Antibody edits against a bacterial HEPN domain-containing protein

The target is a bacterial HEPN domain-containing protein: MIDIQKQIEHWQSNAIEDWQVARDLIDDGRIRHGLFFVHLSLEKVLKAHVIRNTQDLAPRIHNLVRLAQSAALEISPDYLDVLADMNAFNLEGRYPDVDLPLPTIEETHNYLARSEEVFQWLMSQLS

The starting antibody Fv, numbered sequentially along each chain: VH: QVQLVQSGAEVKKPGASVKVSCKAFGYTFTDYYMHWVRQAPGQGLEWVGWIRPADGETNYAQKFQGRVTMTRDTSISTAYMELSRLRSDDTAVYYCARSRLFMPHNFIWGQGTMVTVSS VL: DIQMTQSPSSVSASVGDRVTIACRASESIDSSLNWYQQRPGKAPQLLIYAASFLKSGVPSRFSGSGSGTDFTLTINSLQPEDFATYYCQQYFSSRLTFGGGTKLEIK

Predicted structure:
Amino acid sequence: MIDIQKQIEHWQSNAIEDWQVARDLIDDGRIRHGLFFVHLSLEKVLKAHVIRNTQDLAPRIHNLVRLAQSAALEISPDYLDVLADMNAFNLEGRYPDVDLPLPTIEETHNYLARSEEVFQWLMSQLS
Amino acid sequence: QVQLVQSGAEVKKPGASVKVSCKAFGYTFTDYYMHWVRQAPGQGLEWVGWIRPADGETNYAQKFQGRVTMTRDTSISTAYMELSRLRSDDTAVYYCARSRLFMPHNFIWGQGTMVTVSS
Amino acid sequence: DIQMTQSPSSVSASVGDRVTIACRASESIDSSLNWYQQRPGKAPQLLIYAASFLKSGVPSRFSGSGSGTDFTLTINSLQPEDFATYYCQQYFSSRLTFGGGTKLEIK
């Protein structure tokens, strides 16, 4: 028996955990993997929104903009822009792509700050 | 507002080089990527490459490897594209285009620079 | 590099018509696809990003669909200002590529 609420809470909890990993990695200067975990955190909270909307299991989708569409979220253009930007850091379809350019430290902190705003908003919309 | 202003039209002979400039206004030049895209008369769009002004890192389309050099001067918020060993099929409008990422979903475009290579 | 193939290369249509333009990627690009409109003598203007999301200010008669390798731009009820050239462009790779373009002409 599938418990939709437990599925939502599972994905939400995993998103929070990955967010903390992302911050720790970035603080340690591990930019590529830190930004990957930012992407993964956003993916997981978006999957929780998709489950809530569809009342079905999480889809096997990694594109954050597609997930927002599947979740039927009323999302601002600015936040959608962040989601679109953060798709660049999904290592799964490209792993191990060692030729991918590495963002600067300043870029990384900017992505982290903008993504945190989106992440907090997405979390607030689940409650 | 955000604006990209490019240098004027150029006429060159085959074998010469051309250097096109793109001056940025209304934003922090080093926070974004600058792409170059060209369009031959009556033809489609062709990506040439990008430069990251913050540190000068570049990425070029395979077709232009060895002939294109992208540089910038952060003190005047200006990006440059130099194309060498010009051929008649390099005749095109060359656009600079700003993006937030090296894999952008949105561009802010300059007005374009016509480069004519005539034999 | 990821190749983008557009079809048709041109289409003639009348005001009020529905037009569909196709774009195919040589490998999966997920939904990392832009659609641009370009009028003669002007830089391209973004219509749609992420395959299906209209940029702010773009009329709702424009729509995009697709994911993976096959994408479609649809214009419902053509208006006189829609006669232009349309390009798809992938941004899945850091080495960007454009489709060959589709010129939309008045019949």

All structures and binding effects here are model predictions, and experiments might show something different.

1. Problem: With the starting antibody as the baseline, what do heavy-chain R100D and light-chain F53L do? Solution: Computed binding goes up, and this mutant becomes the baseline. Heavy-chain Arg100 forms salt bridges with target Asp81 and Asp85 but crowds the positive target Arg114; aspartate makes no lasting contact. Light-chain Leu53, like phenylalanine, rests on target Val65 and Leu80. The antibody shifts, and light-chain Asp30 gains a hydrogen bond to target Asn63. Relief of repulsion may contribute, though neither edit is tested alone.

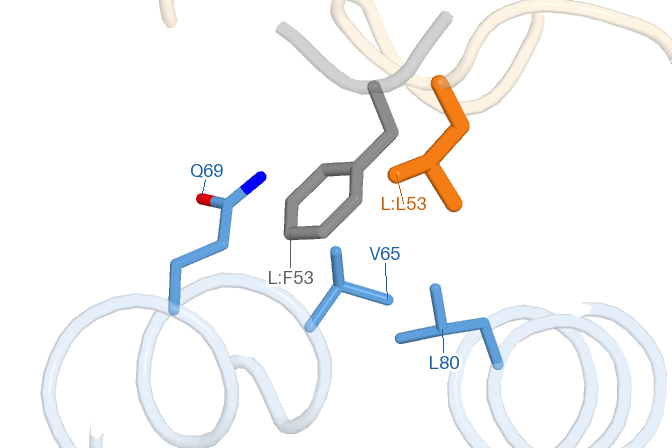
Light-chain F53L, with the old side chain gray, the new one orange, and target Val65, Gln69 and Leu80 blue. Here and below, any dashes link polar atoms that lie close in one sampled model; the description keeps to bonds found in a majority of the models.

2. Problem: How does the antibody fare with light-chain S52I and R95P? Solution: It is predicted to bind worse, so the baseline stays. Light-chain Ile52 trades serine's hydrogen bond to target Gln69 for packing against that residue and Val65. Light-chain position 95 has no stable target contact either way. Proline might distort its loop, but the contacts do not settle the cause.

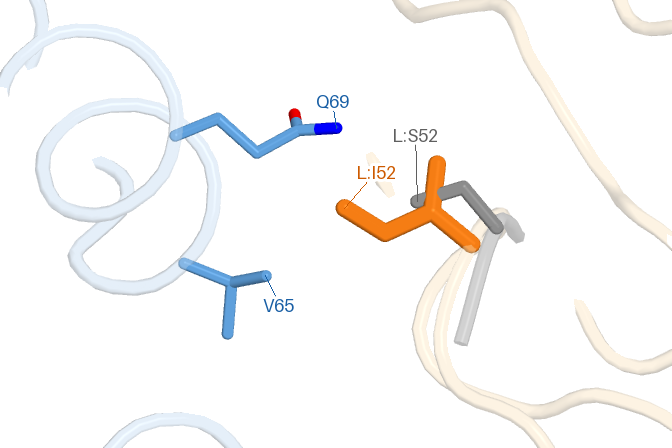
Light-chain S52I beside target Val65 and Gln69.

3. Problem: What follows from heavy-chain F102V and light-chain F92Q? Solution: The pair is expected to hurt and is dropped. Heavy-chain Phe102 spans target Ala88, Phe89, Leu100 and Pro101, whereas valine reaches only Leu100. Light-chain Phe92 lies against target Arg94 and Val98 and hydrogen-bonds to Arg94 through its backbone; glutamine just grazes Arg94. Losing both rings probably leaves less nonpolar surface buried.

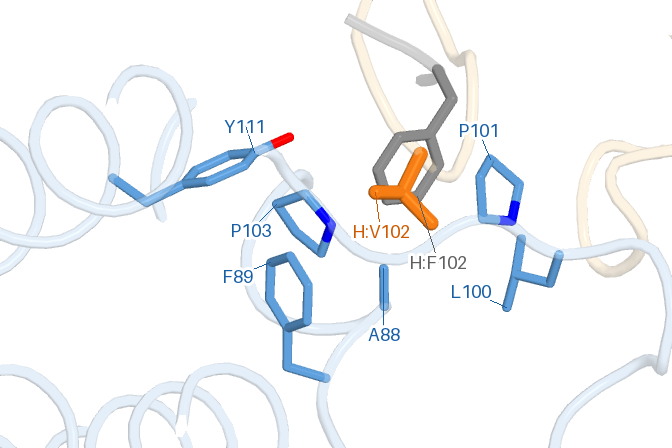
Heavy-chain F102V among target Ala88, Phe89, Leu100, Pro101, Pro103 and Tyr111.

4. Problem: Which way do heavy-chain R52K and M103R move things? Solution: Computed binding goes down, and the baseline stands. Heavy-chain Lys52 preserves the hydrogen bond to the backbone of target Leu102. Heavy-chain Met103 sits against target Asp85 and Ala88; arginine hydrogen-bonds to the Ala88 backbone but approaches target Arg94. Repulsion between the two arginines may outweigh the new bond.

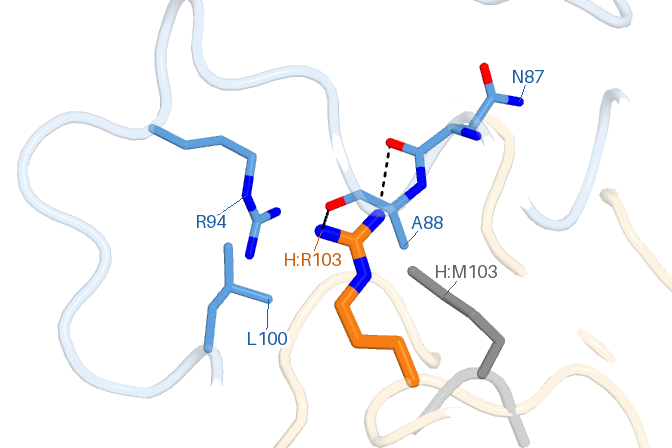
Heavy-chain M103R near target Ala88 and Arg94, with the old binder laid onto the new pose.

5. Problem: What about light-chain S31L with L53F? Solution: This mutant is predicted to bind far worse and is set aside. In the baseline, light-chain Ser31 skims target Asn63 and Arg66, while light-chain Leu53 meets target Val65 and Leu80. The mutant cannot be placed reliably, so its contacts are unknown. The starting antibody accommodates Phe53, which casts some suspicion on the added bulk of Leu31.

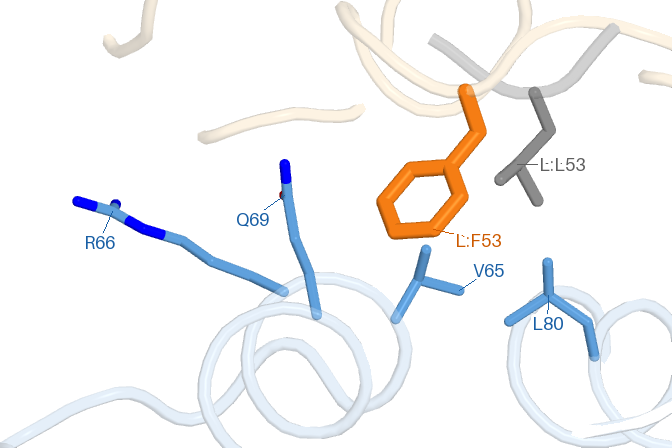
Light-chain L53F with target Val65, Arg66, Gln69 and Leu80.

6. Problem: Do heavy-chain Y33K and light-chain S93I help or hurt? Solution: They are expected to hurt greatly, and neither is kept. Heavy-chain Tyr33 leans on target Pro101, and light-chain Ser93 on target Val98, but the mutant has no dependable modelled position. Aromatic rings stack well on proline, and a flexible, charged lysine may be a poor substitute.

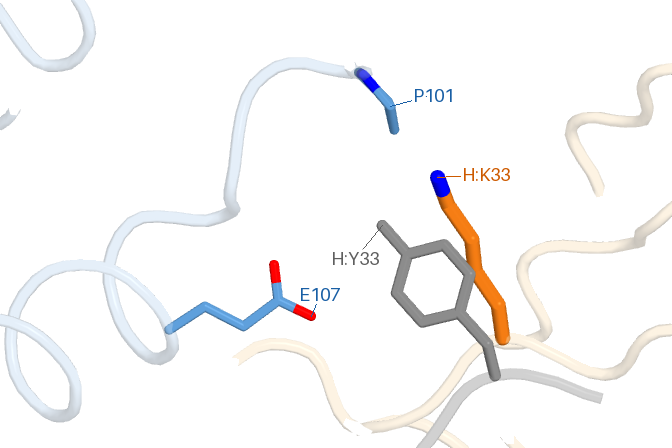
Heavy-chain Y33K laid onto the baseline pose, near target Pro101 and Glu107.

7. Problem: What is the effect of light-chain F92W and S94Y? Solution: They are predicted to diminish binding, leaving the baseline unchanged. Light-chain Trp92 still meets target Arg94 but loses the backbone hydrogen bond and the contact with target Val98. Light-chain Tyr94 hardly reaches target Leu100, against which serine fits. The larger side chains may keep this loop from settling closely.

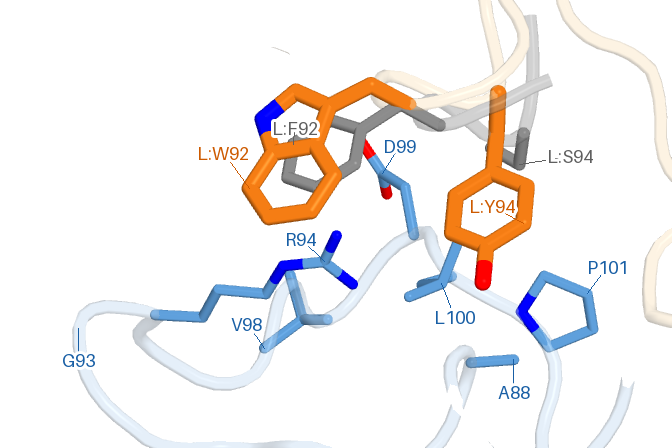
Light-chain F92W and S94Y with target Arg94, Val98, Asp99 and Leu100.

8. Problem: How does a mutant with heavy-chain R52Q and light-chain Y49H compare? Solution: Computed binding goes down steeply, and the edits are discarded. Heavy-chain Arg52 hydrogen-bonds to the backbone of target Leu102. Light-chain Tyr49, a framework residue, touches and hydrogen-bonds to target Asp81. Both replacements are shorter and may miss these partners, although the mutant's placement is too uncertain to tell.

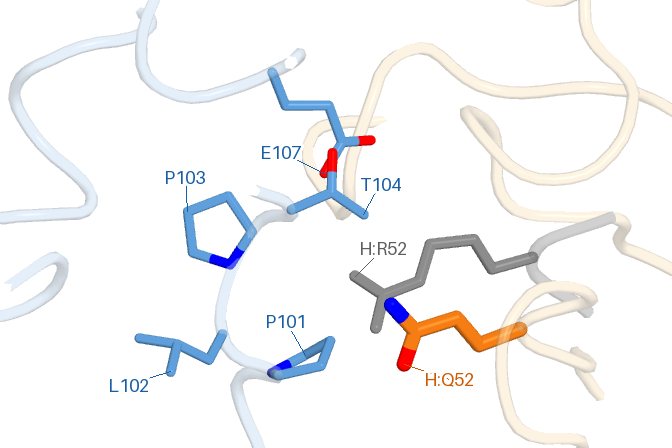
Heavy-chain R52Q beside target Pro101, Leu102, Pro103, Thr104 and Glu107.

9. Problem: Where do heavy-chain Y33N and light-chain S93G lead? Solution: The mutant is predicted to bind much worse, so the baseline holds. No trustworthy complex emerges. Asparagine lacks the ring that covers target Pro101, while glycine removes the side chain next to target Val98 and may loosen its loop. Both positions change together, as in mutant 6, so their effects cannot be separated.

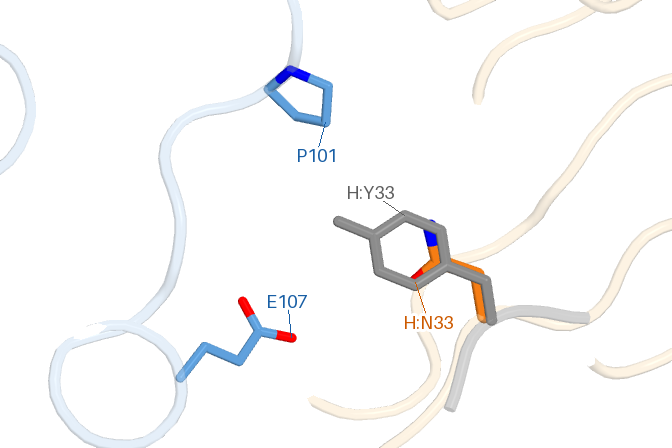
Heavy-chain Y33N overlaid on the baseline pose, with target Pro101 and Glu107.

10. Problem: What happens with heavy-chain L101K and light-chain D30N? Solution: They are predicted to diminish binding sharply and are not retained. Heavy-chain Leu101 nestles against target Glu107 and Tyr111, and light-chain Asp30 hydrogen-bonds to target Asn63. Lysine might seem suited to a nearby glutamate, but partly burying its charge could cost more than pairing returns. With the mutant's docking unresolved, that remains conjecture.

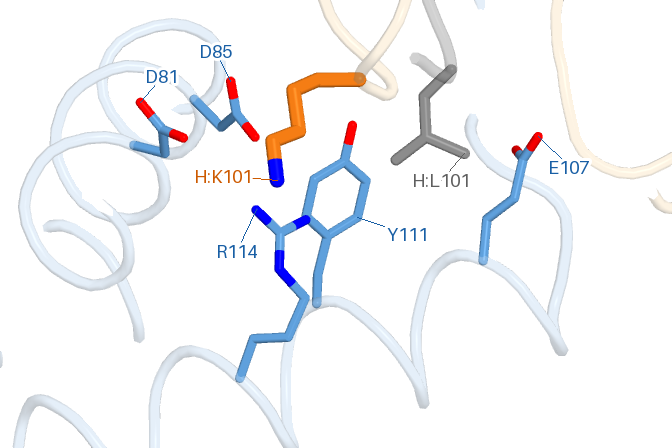
Heavy-chain L101K laid onto the baseline pose, among target Asp81, Asp85, Glu107, Tyr111 and Arg114.

11. Problem: How do light-chain F92I and S93T fare? Solution: Computed binding goes far down, and the baseline remains. Light-chain Phe92 contacts target Arg94 and Val98, and light-chain Ser93 also touches Val98; the mutant finds no convincing position. Both new side chains branch next to the backbone, which may crowd a loop lying close to the target.

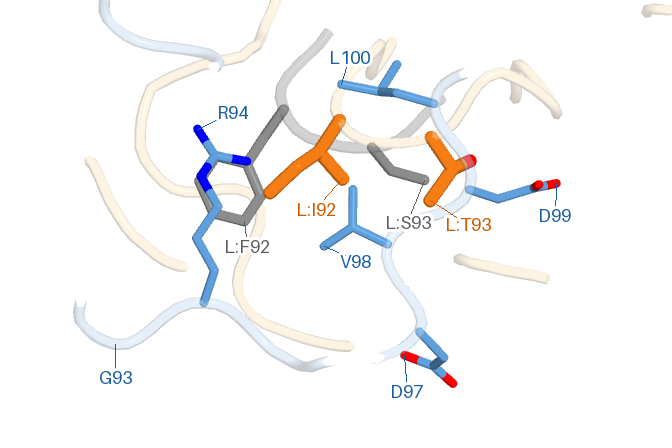
Light-chain F92I and S93T near target Arg94, Asp97, Val98 and Leu100.

12. Problem: What comes of pairing heavy-chain M103S with light-chain S52I? Solution: The pair is predicted to boost binding and joins the baseline. Heavy-chain Ser103 gives target Asp85 a hydrogen bond where methionine offers only packing. Light-chain Ile52 gives up the bond to target Gln69 for nonpolar contact with target Val65. Since S52I also appears in mutant 2, either R95P is the liability there or M103S compensates here, or both.

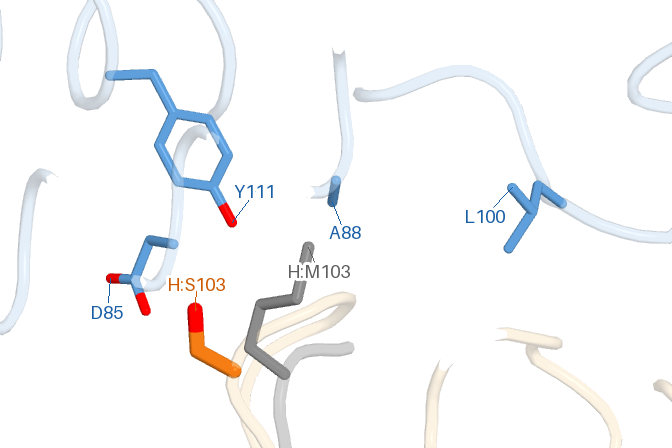
Heavy-chain M103S with target Asp85, Ala88, Leu100 and Tyr111.

13. Problem: What do heavy-chain D31K and N59K change? Solution: This mutant is predicted to bind better and takes over as the baseline. Heavy-chain Asp31 sits near the similarly negative target Glu106; lysine removes that conflict while only brushing target Glu107. Heavy-chain Lys59 forms a salt bridge with target Asp99, which asparagine scarcely reaches. Heavy-chain Leu101 also gains packing against target Pro103 and Glu107. Better charge matching is a likely reason, though each edit's share is unknown.

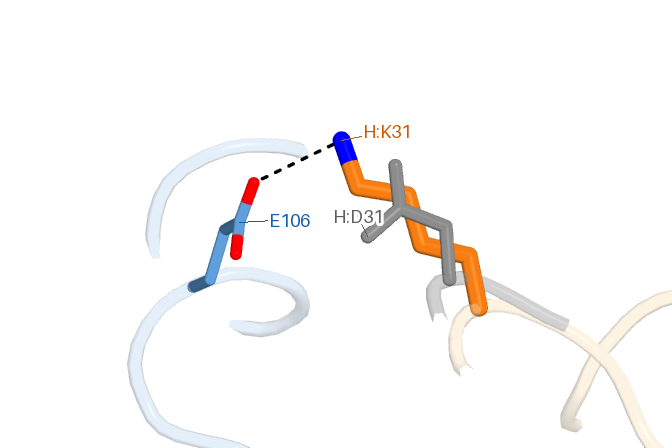
Heavy-chain D31K beside target Glu106.

14. Problem: How does the antibody respond to heavy-chain R52F and light-chain D30S? Solution: The edits are expected to hurt badly and are dropped. Phenylalanine's side chain cannot supply the hydrogen bond that heavy-chain Arg52 makes to the backbone of target Leu102. Light-chain Asp30 now has only a glancing contact with target Asn63, so R52F is the likelier cause, but there is no reliable mutant complex to check.

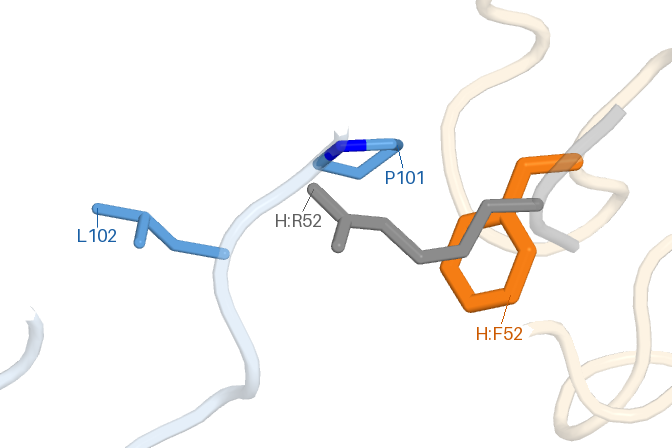
Heavy-chain R52F next to target Pro101 and Leu102.

15. Problem: What results from heavy-chain K31N and S103K? Solution: The mutant is predicted to bind worse, so the baseline stays. Heavy-chain position 31 remains at the fringe of the interface. Heavy-chain Lys103 touches target Asp85 without serine's hydrogen bond and brings positive charge near target Arg114. Heavy-chain His105 loses its own bond to Asp85, and heavy-chain Lys59 its salt bridge to target Asp99. As in mutant 4, a long, positive side chain at heavy-chain 103 seems poorly matched.

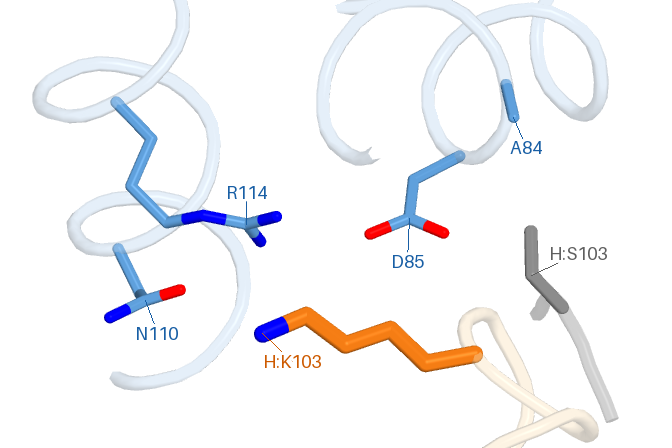
Heavy-chain S103K among target Ala84, Asp85, Asn110 and Arg114.

16. Problem: Which way do heavy-chain F107M and light-chain I52A tip the result? Solution: Computed binding goes down, and neither edit is kept. Light-chain Ala52 loses isoleucine's packing against target Val65 and Gln69, probably because it is too short. Heavy-chain position 107 has no persistent target contact in either form, yet heavy-chain Leu101 slips off target Pro103 and Glu107, so an indirect effect on that loop is possible.

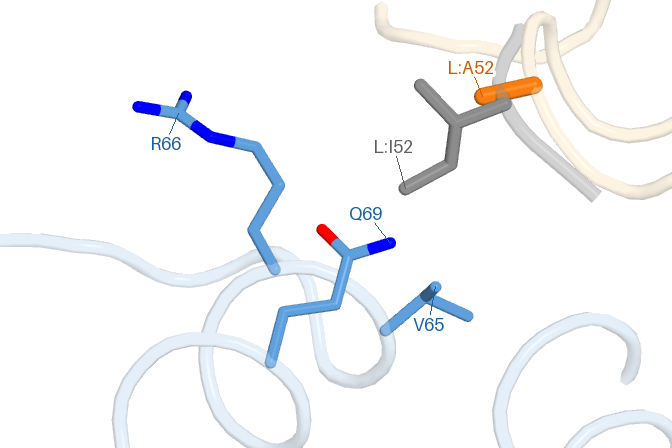
Light-chain I52A with target Val65, Arg66 and Gln69.

The best design overall is mutant 13, carrying heavy-chain D31K, N59K, R100D and M103S with light-chain S52I and F53L. It is predicted to bind far better than the start, with moderate confidence in the modelled interface.

Its sequence is: VH: QVQLVQSGAEVKKPGASVKVSCKAFGYTFTKYYMHWVRQAPGQGLEWVGWIRPADGETKYAQKFQGRVTMTRDTSISTAYMELSRLRSDDTAVYYCARSDLFSPHNFIWGQGTMVTVSS VL: DIQMTQSPSSVSASVGDRVTIACRASESIDSSLNWYQQRPGKAPQLLIYAAILLKSGVPSRFSGSGSGTDFTLTINSLQPEDFATYYCQQYFSSRLTFGGGTKLEIK

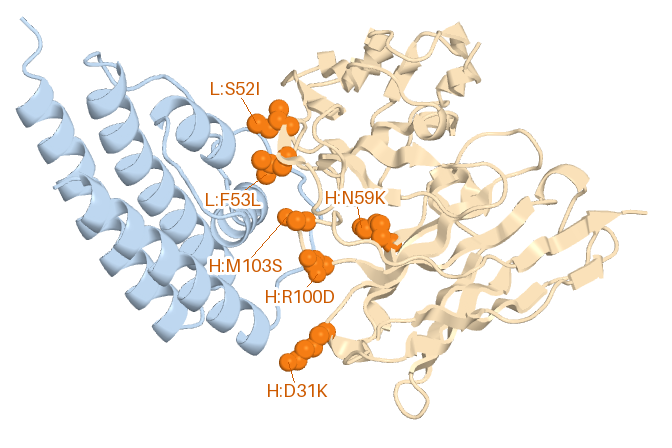
The final complex, with the target pale blue, the binder pale orange, and side chains that differ from the start as orange spheres.

The predictions favor a binder that covers the target's Leu100 to Pro103 loop with aromatic and nonpolar side chains. Heavy-chain Tyr33, Trp50, Leu101 and Phe102 do this, with Phe102 also reaching target Ala88, Phe89 and Tyr111. Light-chain Ile52 and Leu53 supply aliphatic packing at target Val65, and light-chain Phe92, followed by two small serines, lies against target Arg94.

Around this packing, the predictions favor well-placed polar partners: heavy-chain Arg52 for the backbone of target Leu102, heavy-chain Lys59 for target Asp99, heavy-chain Ser103 and His105 for target Asp85, and light-chain Tyr49 for target Asp81.

Because the edits come in pairs, lessons about single positions are inferences. With that caution, the predictions favor avoiding positive side chains at heavy-chain 100 and 103, near target arginines, and negative charge at heavy-chain 31, near target Glu106. They also weigh against replacing heavy-chain Arg52, removing the rings at heavy-chain 33 and 102, or reshaping light-chain 92 to 94.